# Side-chain edits in a minibinder against a Microvirga DUF3303 protein

Our target is a DUF3303 domain-containing protein from Microvirga: MAYLVRWQLVGRSGRPLDSGCIRECFPHYGDAVTAISDFLHPYPEVCRCGDEGYWQARRSAEADLVVWVWVEWLDGPAGLEEAFAASFA

Our starting design is a helical minibinder of 93 residues: SMTIKETLRELILKLASMNDEEVEKQFLKIALLMKGFGGPQMARKFVEVVEEMAKSEDPKEREAARKAAEAADEFPLTELFQLSDEEIERLIQ

Predicted complex (target, then binder):
């Protein structure tokens, strides 16, 4: 089991108001994406942001509140901390 | 090695000595890094760091946190994360 789907309800700035986990761990990335698609089905305004597997959704174009949904690897890639630190200028 | 939160704290702390234009550019650089390293996961850590610094006994940390919060209100992460890397880079220049 390698993947988990999380969500956050956030304000415009990204400040979290609520959070949760959609379901149990998924063995394949594609299963997690399918779960995200089902979770976001009621939302008319959905944007997939980059290739990193996160999505942003709104209840309407005018809504201030945003839902972020993303896939997490349970075993996470090694070296993420060092890569992040090295990328700033 | 430094944690992600420790790295963010160092990047945010630089805001304390910056003027408004410099603060905007530094915040946009931080946003670009967050977008590239998972977006929402990093945004959560960013907010946690800003809130911790806002409560710090160190006035430099409180000032940096105030500037970070103001920049996040002006350039909301929910808007920035929908932009391309190139669009954000142009705002930085």
């Amino acid at each position: 089991m390698a993947y988990l789907v999380r969500w956050q309800l956030v304000g415009r700035s990204g400040r979290p108001l609520d959070s949760g986990c959609i379901r149990e761990c998924f063995p394949h990335y594609g299963d997690a994406v399918t779960a995200i698609s089902d979770f976001l089905h009621p939302y008319p305004e959905v944007c997939r942001c980059g290739d990193e597997g996160y999505w942003q959704a709104r209840r309407s174009a005018e809504a201030d509140l945003v839902v972020w949904v993303w896939v997490e690897w349970l075993d996470g890639p090694a070296g993420l901390e060092e890569a992040f630190a090295a990328s700033f200028a | 090695s430094m944690t992600i939160k420790e790295t963010l704290r160092e990047l945010i702390l630089k805001l304390a000595s910056m003027n408004d234009e410099e603060v905007e550019k530094q915040f946009l650089k931080i946003a670009l890094l967050m977008k590239g390293f998972g977006g929402p996961q990093m945004a959560r850590k960013f907010v946690e760091v800003v809130e911790e610094m806002a409560k710090s006994e160190d006035p430099k940390e409180r000032e940096a946190a105030r500037k970070a919060a103001e920049a996040a209100d002006e350039f909301p992460l929910t808007e920035l994360f929908q932009l391309s890397d190139e669009e954000i880079e142009r705002l930085i220049q």

Let's take the site in three parts. A target helix carrying Phe84 and Phe88 lies against the binder's first two helices. The target's strands present Tyr54, Trp68 and Trp70 to the start of binder helix 3. And a target loop, from Gly11 to Pro16, meets helix 3 and the start of helix 5.

Every structure we discuss is computed, and every effect on binding is estimated from those structures rather than measured. Each round makes one edit to the best design so far, which we call the baseline.

## Round 1: P40G

We begin with P40G, which is predicted to weaken binding greatly. In the baseline, binder Pro40 sits at the start of helix 3, against the target's Tyr54, Trp68 and Trp70. With glycine, the binder cannot be placed reliably. Losing the ring probably costs both nonpolar surface and backbone rigidity, and we keep proline.

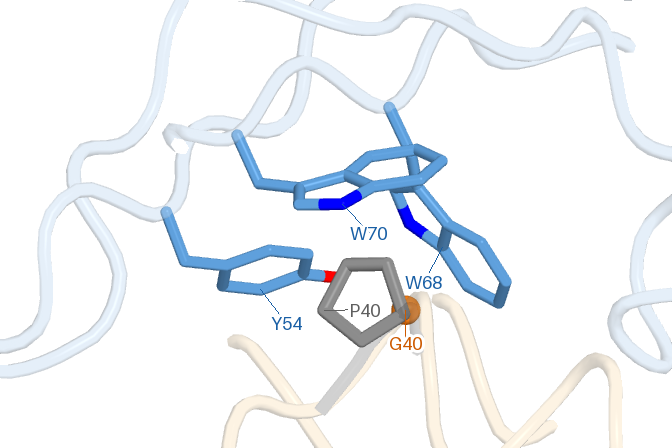
P40G beside target Tyr54, Trp68 and Trp70, with the old side chain gray, the new residue orange and target residues blue. The close-ups each come from a single predicted structure, whose polar contacts are dashed; the text counts only contacts that most of the models share.

## Round 2: K35V

K35V is computed to be strongly unfavorable. Lys35, in binder helix 2, only grazes target Tyr54, yet the valine variant yields no trustworthy complex. The contacts don't explain so large an effect, though valine's poor fit in helices may contribute. Lysine stays.

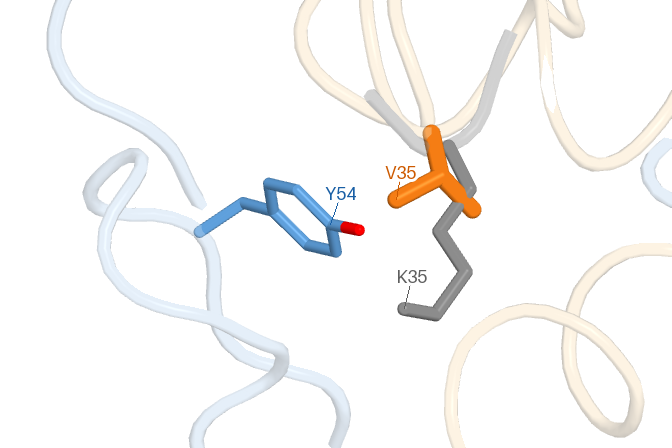
K35V near target Tyr54, with the variant laid onto the baseline's pose.

## Round 3: L11Q

Now L11Q, in binder helix 1, is predicted to strengthen binding greatly. Leucine and glutamine both rest against target Phe88. Nearby, binder Ile30 now reaches Phe88 too, while binder Ile4 leaves target Leu80 and binder Leu33 leaves target Phe84. Perhaps the slimmer, polar side chain lets the helices settle better around Phe88. This variant becomes our baseline.

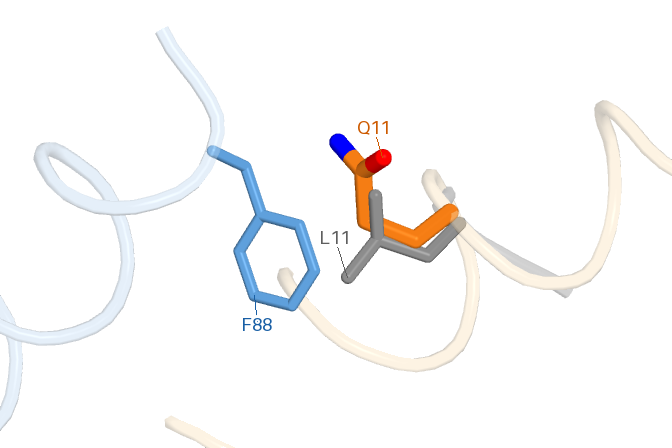
L11Q next to target Phe88.

## Round 4: A72E

In binder helix 4, A72E is computed to be unfavorable. Alanine hardly reaches target Ser13, whereas glutamate lies against it. Binder Glu79 switches its salt bridge from target Arg12 to Arg58, and binder Lys35 gains a backbone hydrogen bond to target Tyr54. However, binder Val47 and Phe81 lose target Pro16 and Tyr54, respectively. The larger, charged residue may unsettle the fit along the loop, and we keep alanine.

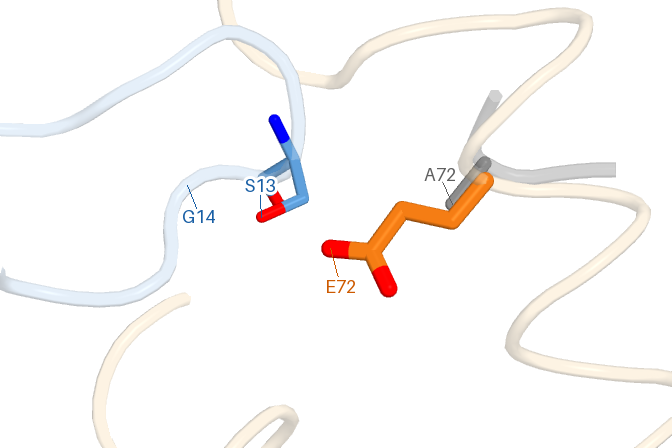
A72E beside target Ser13 and Gly14.

## Round 5: R44Q

With R44Q, binding is predicted to strengthen. Arg44, in binder helix 3, only brushes target Gln8 in the baseline, while glutamine forms a hydrogen bond to it. An amide can both donate and accept, so the shorter, neutral side chain plausibly makes a better partner. We carry R44Q forward alongside L11Q.

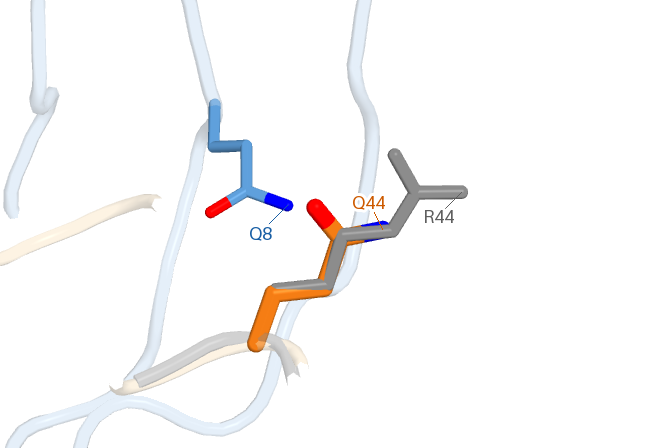
R44Q next to target Gln8.

## Round 6: Q82V

Q82V leaves predicted binding about the same. Gln82, in binder helix 5, touches target Gln56 and hydrogen-bonds to it; valine meets target Cys47 instead. Trading a polar contact for a nonpolar one seems to come out even, so the baseline stands.

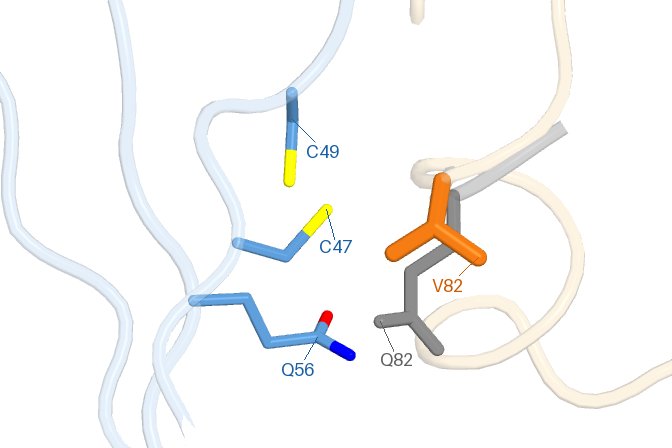
Q82V among target Cys47, Cys49 and Gln56.

## Round 7: V47W

Back in binder helix 3, V47W is computed to be favorable. Valine contacts the target's Arg15 and Pro16. Tryptophan keeps both, spreads across Ser13 and Gly14, and hydrogen-bonds to their backbone. Its broad ring and NH donor probably suit a loop with exposed backbone. Elsewhere, binder Phe81 loses target Tyr54 and binder Gln82 loses target Gln56, but the trade appears worthwhile. V47W joins the baseline.

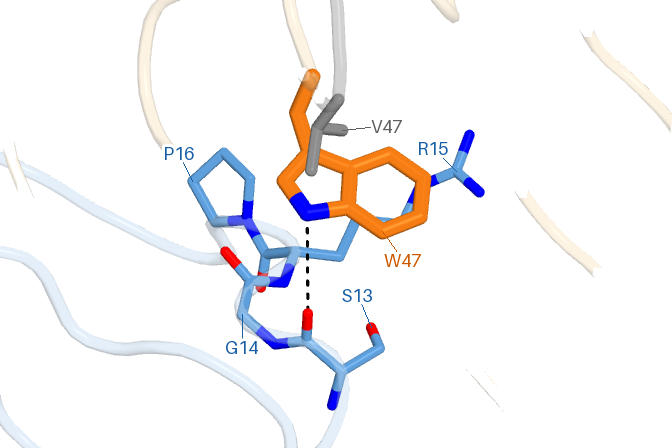
V47W along target Ser13, Gly14, Arg15 and Pro16.

## Round 8: K29V

K29V is computed to be roughly neutral. From binder helix 2, either side chain leans on target Phe88, so lysine's hydrocarbon stem may already supply what valine offers. We stay with lysine.

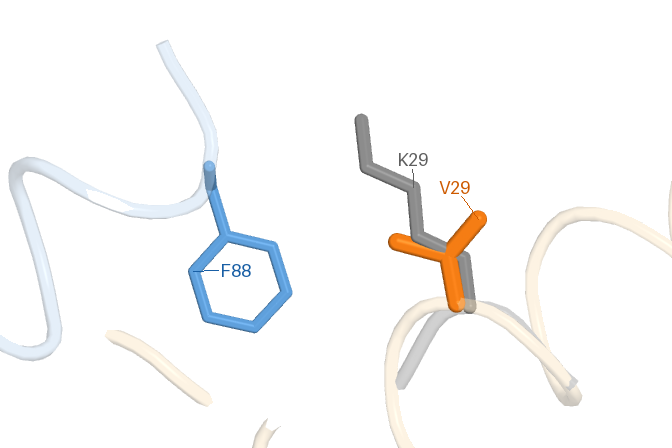
K29V beside target Phe88.

## Round 9: M42L

Predicted binding hardly moves with M42L. Methionine in binder helix 3 contacts target Phe84, and so does leucine. The two are nonpolar and similar in size, which likely makes them interchangeable here. The baseline keeps methionine.

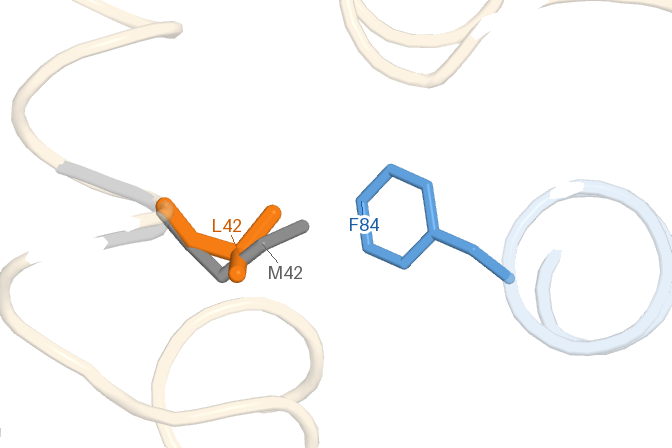
M42L next to target Phe84.

## Round 10: P40D

P40D is predicted to weaken binding severely. Where binder Pro40 nestles among target Tyr54, Trp68 and Trp70, aspartate leaves us without a dependable bound arrangement. Burying a negative charge against aromatic rings is costly, and that may add to the loss of proline's shape. We set the edit aside.

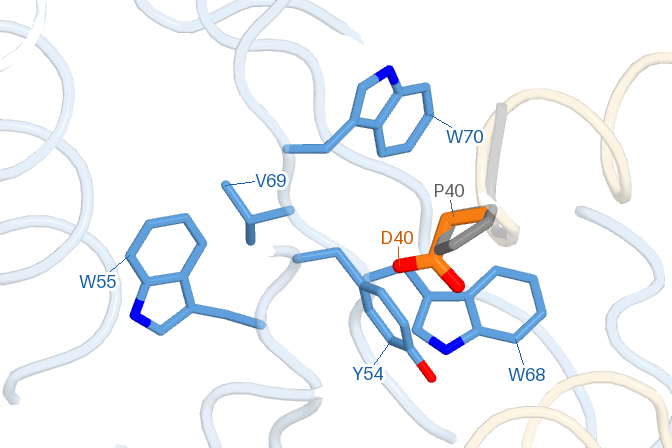
P40D laid onto the baseline's pose, with target Tyr54, Trp55, Trp68, Val69 and Trp70.

## Round 11: F37I

F37I, in binder helix 2, is computed to be unfavorable. Phenylalanine covers target Leu80, Ala83 and Phe84; isoleucine keeps the latter two but swaps Leu80 for Ser87. Binder Ile4 and Gln41 pick up Leu80, yet binder Thr7, Ile30 and Leu33 lose target Ala85, Phe88 and Ser87, respectively. The larger ring apparently helps seat the whole target helix, and we retain it.

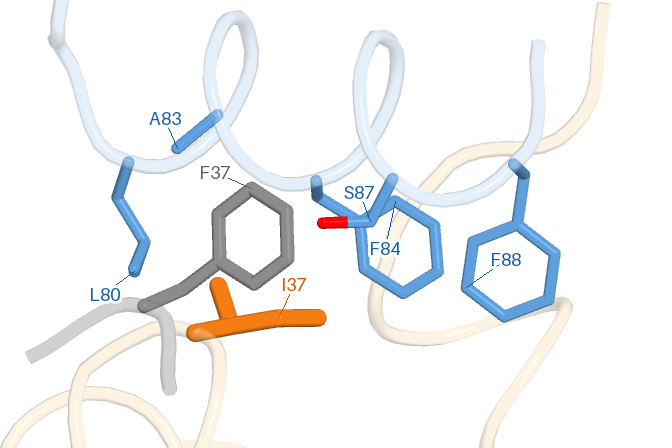
F37I along target Leu80, Ala83, Phe84, Ser87 and Phe88.

## Round 12: D73Q

D73Q makes little difference to computed binding. Aspartate and glutamine alike only skim target Ser13 from binder helix 4, which suggests that this charge matters little at the rim. The baseline is unchanged.

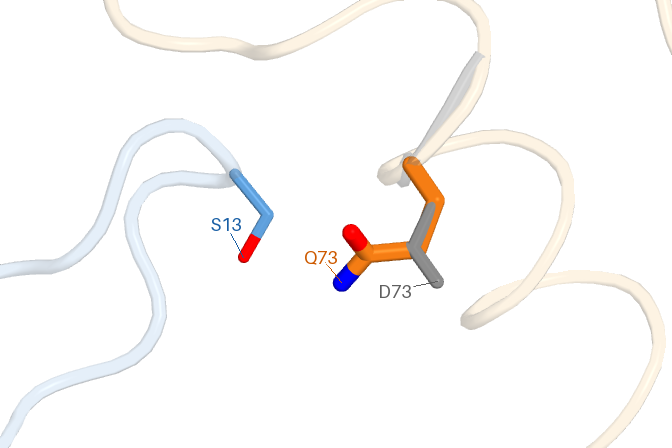
D73Q near target Ser13.

## Round 13: P40V

Binding is predicted to weaken with P40V. Valine preserves proline's contacts with target Tyr54, Trp68 and Trp70, and binder Ser1 gains a hydrogen bond to target Glu82, so the contacts alone don't account for the loss. The penalty is milder than for glycine or aspartate. We can infer that nonpolar bulk does part of the job, and proline's shape or rigidity the rest. Proline remains.

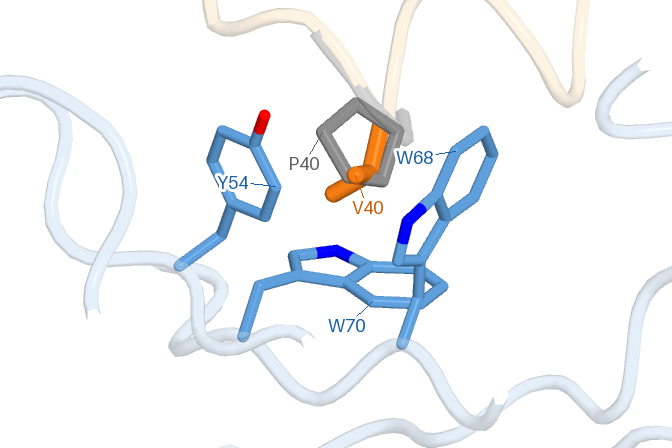
P40V among target Tyr54, Trp68 and Trp70.

## Round 14: L8D

L8D is computed to be unfavorable. Leu8, in binder helix 1, rests on target Phe84, whereas aspartate finds no consistent partner. Binder Ile4 and Thr7 also let go of Phe84, and Ile4 loses target Glu81. A charge probably suits this nonpolar patch poorly, and we keep leucine.

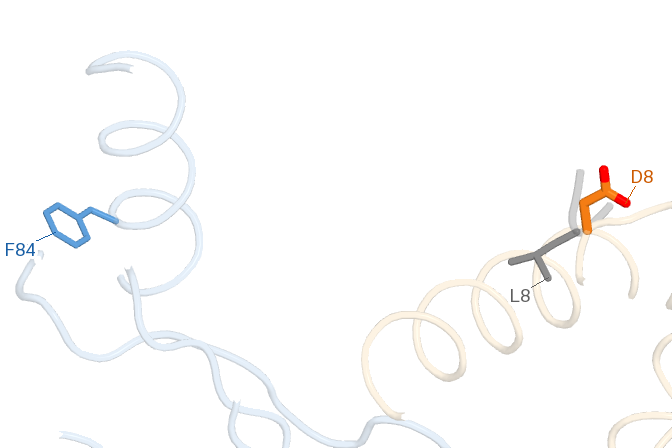
L8D beside target Phe84.

## Round 15: L8P

At the same position, L8P is predicted to weaken binding. Proline still touches target Phe84, but binder Ile4 and Thr7 lose the same contacts as with aspartate. Proline may distort helix 1, and together the two variants suggest that leucine holds its neighbors in place. Leucine stays.

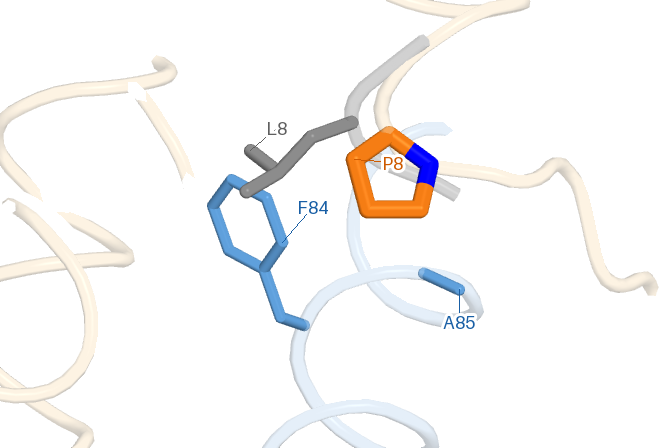
L8P beside target Phe84 and Ala85.

## Round 16: P76M

P76M is computed to be about neutral. In the binder loop before helix 5, both residues contact target Arg12. With methionine, binder Leu77 gains a backbone-to-backbone hydrogen bond with Arg12, while binder Glu79 moves its salt bridge from Arg12 to target Arg58. These shifts may cancel, and we keep proline.

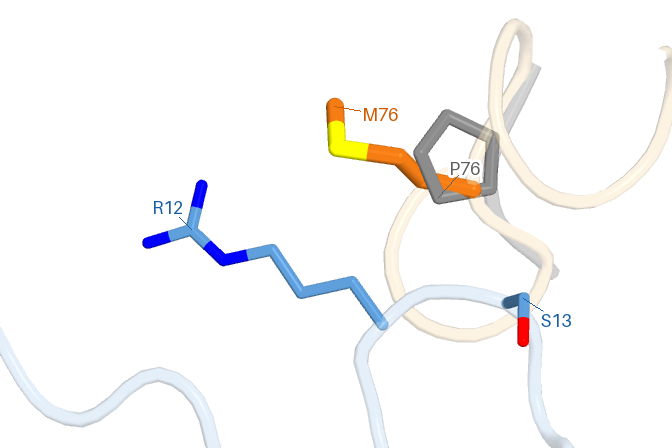
P76M near target Arg12 and Ser13.

## L11Q, R44Q and V47W together

The best design of the series carries these three edits: SMTIKETLREQILKLASMNDEEVEKQFLKIALLMKGFGGPQMAQKFWEVVEEMAKSEDPKEREAARKAAEAADEFPLTELFQLSDEEIERLIQ

It is predicted to bind far more strongly than the starting design, and its interface is modelled with confidence.

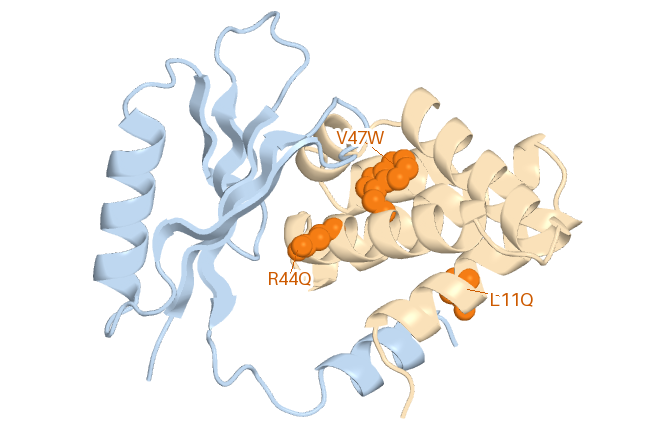
The whole final complex, with the target pale blue, the binder pale orange and side chains that differ from the start as orange spheres.

## What this target wants from a binder

Along the target helix, the predictions favor nonpolar cover for Phe84: leucine at binder position 8, phenylalanine at 37, and methionine or leucine at 42. Beside target Phe88, they much prefer glutamine to leucine at binder position 11.

On the strands, they favor proline at binder position 40, against target Tyr54, Trp68 and Trp70. They also prefer glutamine at binder position 44, facing target Gln8, although the final model shows that contact without the hydrogen bond.

At the target loop, they favor tryptophan at binder position 47, offering both surface and a hydrogen-bond donor. Binder Glu51 pairs with target Arg15, and binder Thr78 and Glu79 hold target Arg12, though no edit tests those three positions. Binder positions 29, 73, 76 and 82 each tolerate the one alternative tried.

What should we avoid in the binder? The predictions count most heavily against glycine or aspartate at 40 and valine at 35. They also disfavor valine at 40, aspartate or proline at 8, isoleucine at 37 and glutamate at 72.